Q: The target is an endolysin, with this sequence: MIKRQSVAGIGVSAALLIAVLQFEGYTDKAVIPVPGDVPTIGAGRTEGVKLGDKTEPVREMVFLLNNLENKYARKIRECIHVPLHVYEFDAYVSLSYNIGTSAFCKSTLVKKLNAGDYAGACQQILVWDKFKGKPLRGLTVRRQEEYAKCLNSAD

The starting minibinder is: LSKKEKKKRVKELIKELRKKYKELKKAFDKNDEKEFIIVLKDVVDILVEISQNDPDFDNPSPSKRKLLNKVWDLIKKFIKRLKANQ

A: All structures and binding changes here are a model's predictions, not measurements.

Q: Binder Ile79, in helix 3, rests against target Ile18, Leu21 and Gln22. What does Ile79His do?

A: Computed binding goes down, and the starting design stays. The mutant cannot be placed reliably on the target, but polar histidine is probably a poor partner for this largely hydrophobic patch.

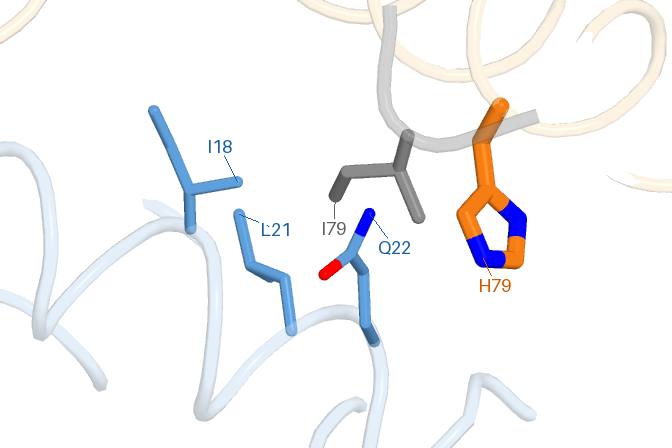
Ile79His, with the old side chain in gray, the new one in orange, and target Ile18, Leu21 and Gln22 in blue. Here and below, any dashes link polar atoms that lie close in one sampled model; the text follows the consensus of the predictions, so the two can differ.

Q: In helix 2, binder Val44 touches target Val12 and Ala14. How does Val44Met fare?

A: Predicted affinity is far higher, making this the best design so far. Methionine gives up Val12 and meets target Ser13, Ala14, Leu17 and Leu65, while binder Pro60 leaves target Val58. The long, flexible side chain probably reaches hydrophobic surface that valine is too short to cover.

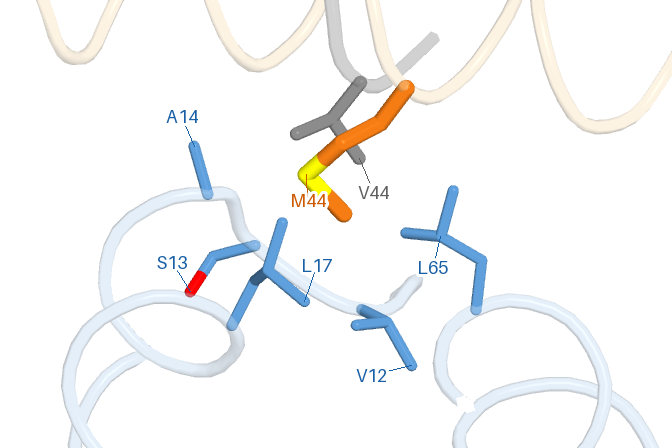
Val44Met among target Val12, Ser13, Ala14, Leu17 and Leu65.

Q: Binder Lys41, on the same helix, only grazes target Val12, Ser13 and Ala14. What about Lys41Val?

A: It is predicted to be very harmful, so lysine stays. No trustworthy bound arrangement emerges, and those faint contacts do not explain so large a drop. Valine's shorter reach, lack of charge or weaker preference for helices might contribute.

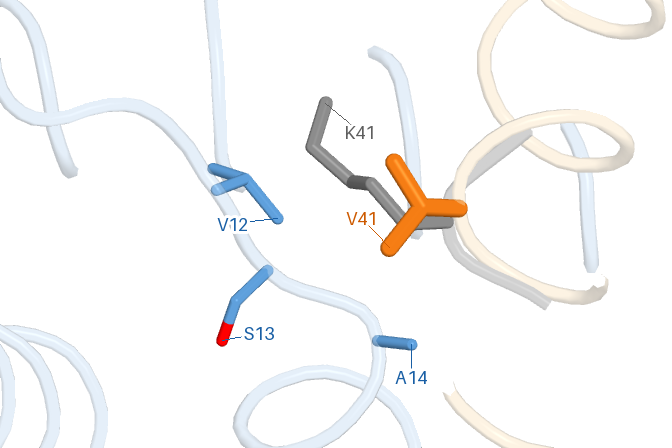
Lys41Val beside target Val12, Ser13 and Ala14.

Q: Binder Ile37, also in helix 2, brushes target Ala14, Ala15 and Ile18. What happens with Ile37Leu?

A: The modelled interface improves, and Ile37Leu/Val44Met becomes the best design so far. Leucine settles against target Ala14 and Ala15, and binder Lys41 gains a hydrogen bond to the backbone of target Val12. Leucine is the same size as isoleucine but branches farther from the backbone, which may fit these small alanines better.

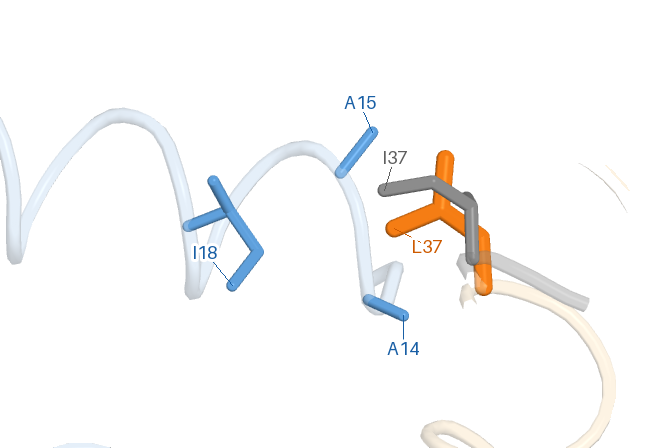
Ile37Leu with target Ala14, Ala15 and Ile18.

Q: Binder Trp72, in helix 3, lies against target Leu21, Tyr26, Pro57 and Met61. What does Trp72Leu do?

A: Computed binding goes down sharply, and tryptophan is kept. The mutant's position on the target is uncertain. Leucine is hydrophobic too, but probably cannot span the patch that the broad indole ring covers.

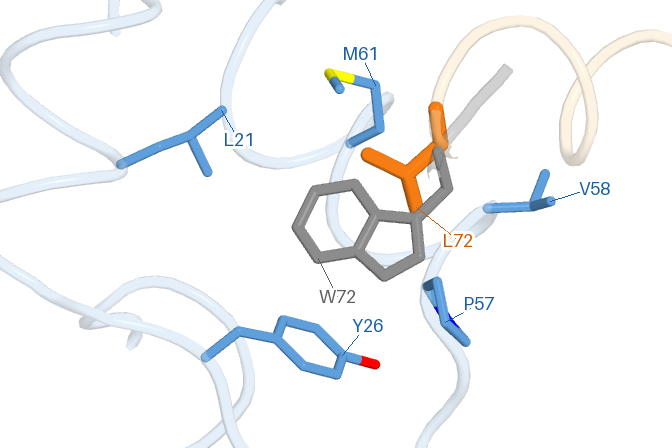
Trp72Leu facing target Leu21, Tyr26, Pro57, Val58 and Met61.

Q: Binder Leu40, in helix 2, contacts target Ala14 and Ile18. How does Leu40Tyr compare?

A: Predicted affinity is about the same, so leucine stays. Tyrosine keeps both partners and adds target Leu17. Binder Met44 trades target Ser13 and Ala14 for Met61, binder Leu47 reaches target Val58, and binder Lys41 loses its hydrogen bond. The gains and losses may cancel.

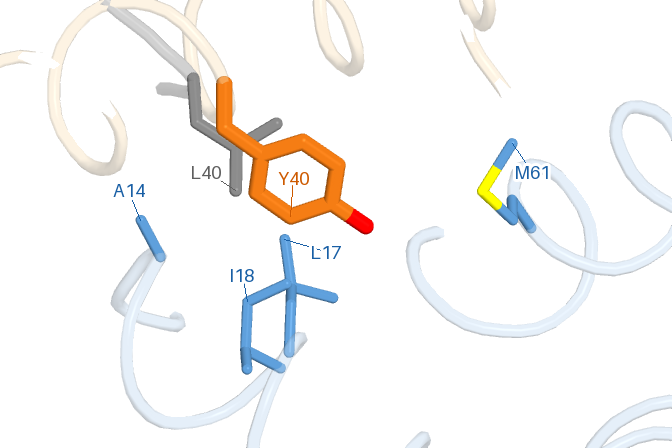
Leu40Tyr near target Ala14, Leu17, Ile18 and Met61.

Q: In helix 3, binder Phe78 leans on target Ile18. And Phe78Leu?

A: The replacement is predicted to be harmless, but brings no gain and is not carried forward. Leucine still touches target Ile18, suggesting that this hydrophobic contact does not need an aromatic ring.

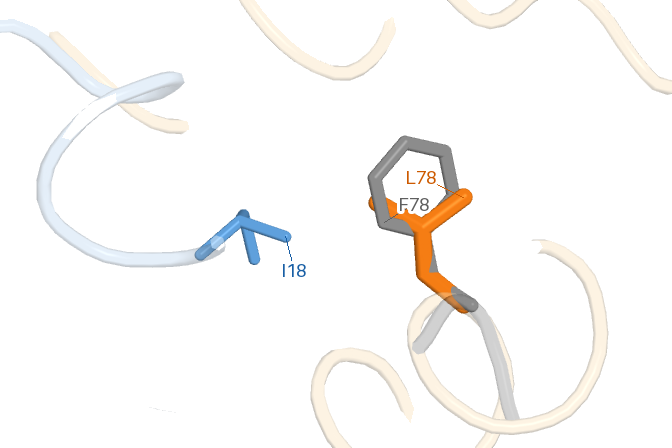
Phe78Leu next to target Ile18.

Q: Binder Ile79 still meets target Ile18, Leu21 and Gln22. What does Ile79His do alongside Ile37Leu/Val44Met?

A: It is predicted to diminish binding greatly, and isoleucine remains. Histidine holds on to target Gln22 alone, and binder Lys41 loses its hydrogen bond. The loss of target Ile18 and Leu21 supports the idea that this position needs a nonpolar side chain.

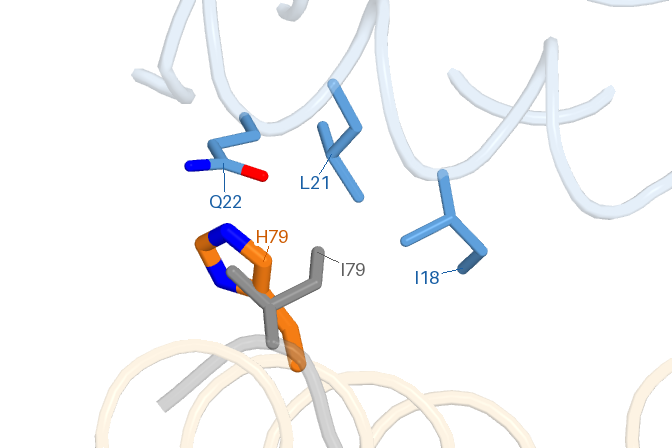
Ile79His in the Ile37Leu/Val44Met binder, with target Ile18, Leu21 and Gln22.

Q: Binder Arg65, in helix 3, forms a salt bridge with target Glu56. What comes of Arg65Phe?

A: Predicted affinity is lower, so arginine is retained. Phenylalanine lies against target Glu56 and Val58 but cannot pair with the glutamate's negative charge. The new packing apparently does not repay the lost salt bridge.

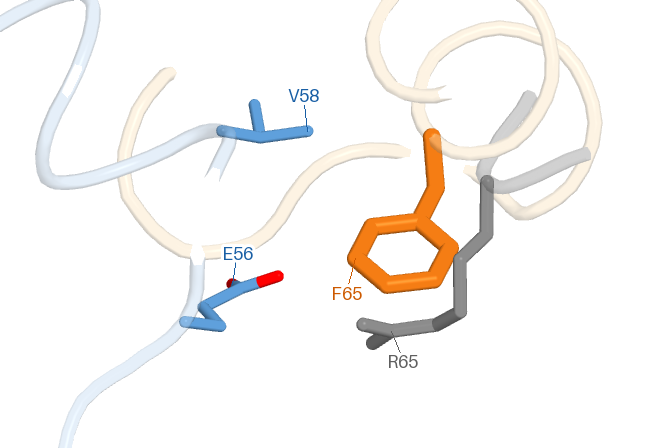
Arg65Phe with target Glu56 and Val58.

Q: Late in helix 3, binder Leu82 only skims target Ile18 and Gln22. What about Leu82Phe?

A: Computed binding hardly moves, and the replacement is set aside. The ring finds no lasting contact with the target. Elsewhere, binder Lys41 forms a salt bridge with target Glu69, binder Pro60 and Lys83 reach target Val58 and Ile18 respectively, and binder Ile79 leaves target Gln22. Position 82 seems peripheral.

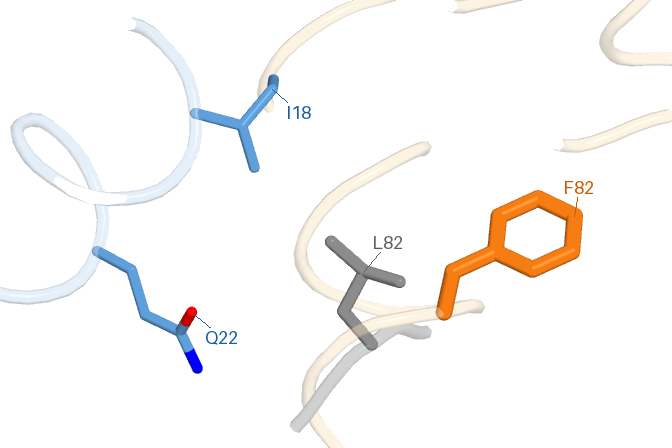
Leu82Phe shown with target Ile18 and Gln22.

Q: Binder Ile75, midway along helix 3, touches target Met61. How does Ile75Met fare?

A: The modelled interface is about as good as before, so isoleucine stays. Methionine keeps target Met61 and adds Leu17. Any benefit may be offset by the cost of holding a more flexible chain still.

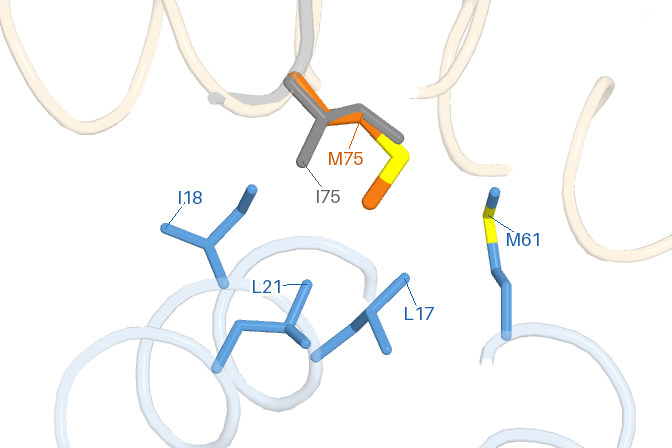
Ile75Met among target Leu17, Ile18, Leu21 and Met61.

Q: Back at binder Leu40, against target Ala14 and Ile18, what does Leu40Trp do?

A: The modelled interface deteriorates, and leucine is kept. Tryptophan adds target Leu17 and Met61 to the old contacts, while binder Lys41 loses its hydrogen bond. Tyrosine loses that bond too without a net penalty, so the larger ring's bulk is the likelier cause. Touching more of the target need not mean fitting it better.

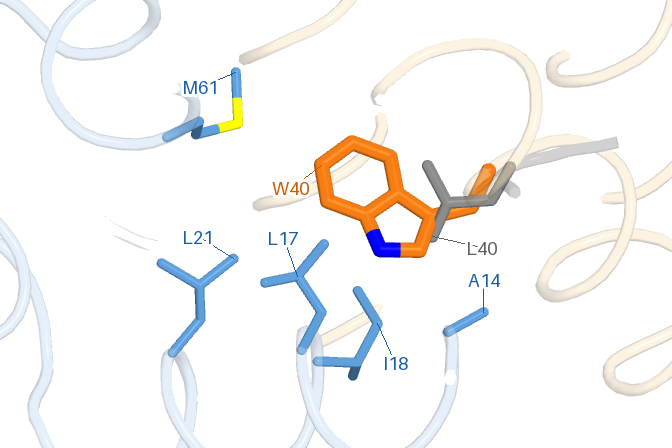
Leu40Trp with target Ala14, Leu17, Ile18, Leu21 and Met61.

Q: And at binder Ile75, resting on target Met61, what about Ile75Phe?

A: That is predicted to be harmful and is dropped. Phenylalanine contacts target Leu21 and Met61, and binder Lys41 again loses its hydrogen bond. Since methionine is tolerated, the space may accept a pliable chain more easily than a rigid ring.

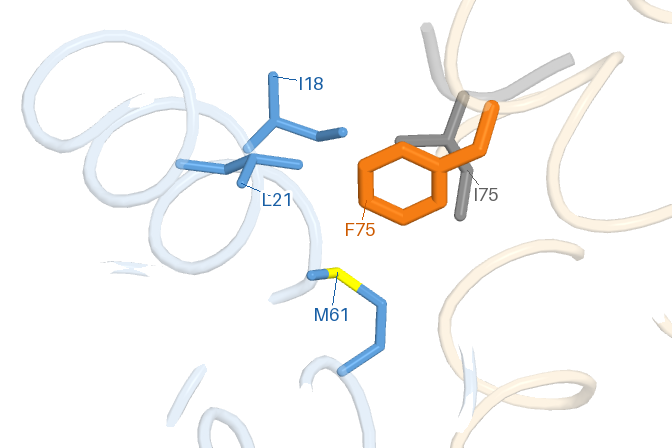
Ile75Phe beside target Ile18, Leu21 and Met61.

Q: Binder Ser51, in helix 2, is now in only light contact with target Val62 and Asn66. What happens with Ser51Val?

A: Computed binding goes down, so serine stays. Valine merely grazes target Val62, and the hydrogen bond from binder Lys41 disappears. Serine hydrogen-bonds to target Asn66 in the starting design, so a small polar group may suit this spot, though such weak contacts leave the reason uncertain.

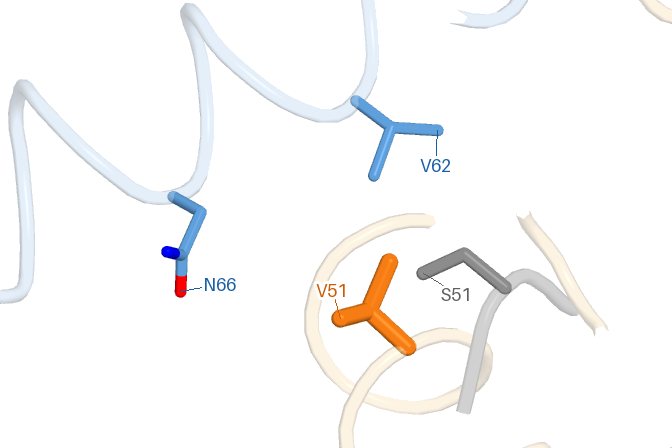
Ser51Val near target Val62 and Asn66.

Q: Returning to binder Trp72, which covers target Leu21, Tyr26, Pro57 and Met61, how does Trp72Ser compare?

A: Predicted affinity is far lower, and tryptophan remains. The binder shifts, with serine touching target Pro57 and hydrogen-bonding to target Glu56 and the backbone of Val58. Contacts along binder helix 2 rearrange as well. As with leucine, the likely problem is losing the large ring, for which the new polar bonds seem a poor substitute.

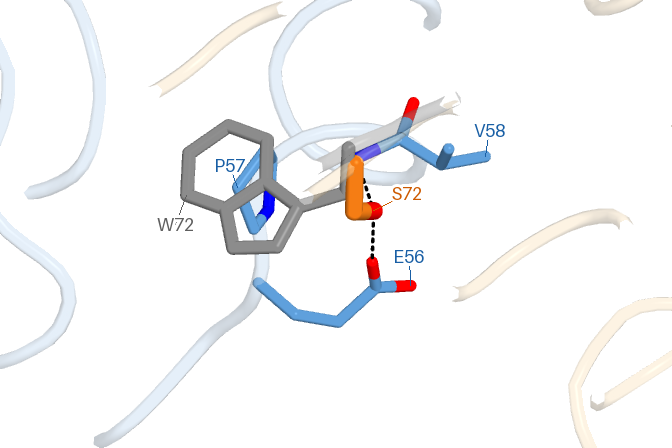
Trp72Ser, with the old binder laid onto the new pose, beside target Glu56, Pro57 and Val58.

Q: Binder Leu68, in helix 3, sits against target Val58. What does Leu68Tyr do?

A: It is predicted to boost binding and joins the best design so far. Tyrosine still contacts target Val58. Binder Met44 moves from target Ser13 and Ala14 to Met61 and Val62, binder Leu47 gains target Val58, and binder Lys41 loses its hydrogen bond to target Val12. Tyrosine's own contact does not explain the gain, which may come from better hydrophobic packing nearby.

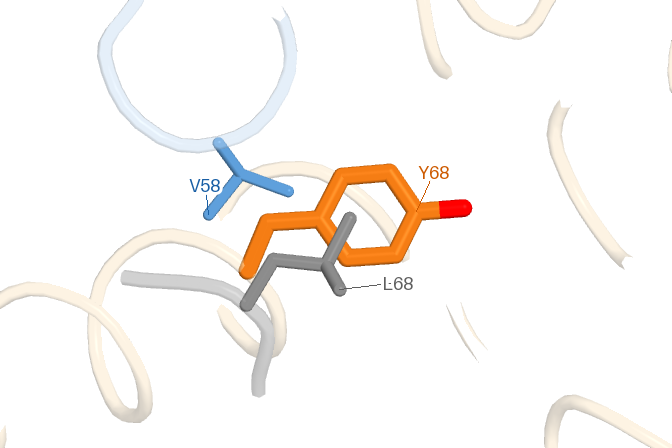
Leu68Tyr against target Val58.

Q: Which design is best overall?

A: Ile37Leu/Val44Met/Leu68Tyr, which has a confidently modelled interface and far higher predicted affinity than the start. Its sequence is: LSKKEKKKRVKELIKELRKKYKELKKAFDKNDEKEFLIVLKDVMDILVEISQNDPDFDNPSPSKRKLYNKVWDLIKKFIKRLKANQ

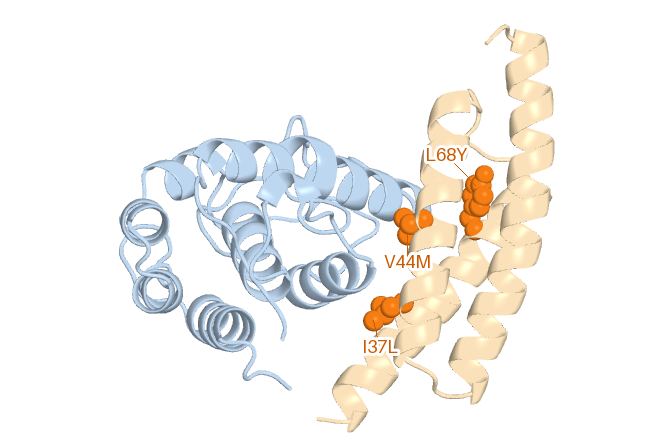
The whole final complex, with the target pale blue, the binder pale orange and the Ile37Leu/Val44Met/Leu68Tyr side chains as orange spheres.

Q: What does this target want from a binder?

A: The predictions favor well-fitted hydrophobic side chains on binder helices 2 and 3. Binder Trp72 supplies a broad ring across target Leu21, Tyr26, Pro57 and Met61, and binder Ile79 a nonpolar partner for target Ile18 and Leu21. They also favor leucine at binder position 37 against target Ala14 and Ala15, a long methionine at 44 reaching target Leu17, Met61 and Val62, and tyrosine at 68 over target Val58.

Around that core, they favor keeping binder Ser51 and the positive charges of binder Arg65 and Lys41, which pair with target Glu56 and Glu69 respectively in the final design. Binder positions 78 and 82 tolerate the hydrophobic swaps tried. In the binder, the predictions argue against shrinking Trp72, putting histidine at 79, trading Lys41, Ser51 or Arg65 for nonpolar residues, and adding as much bulk as tryptophan at 40 or phenylalanine at 75.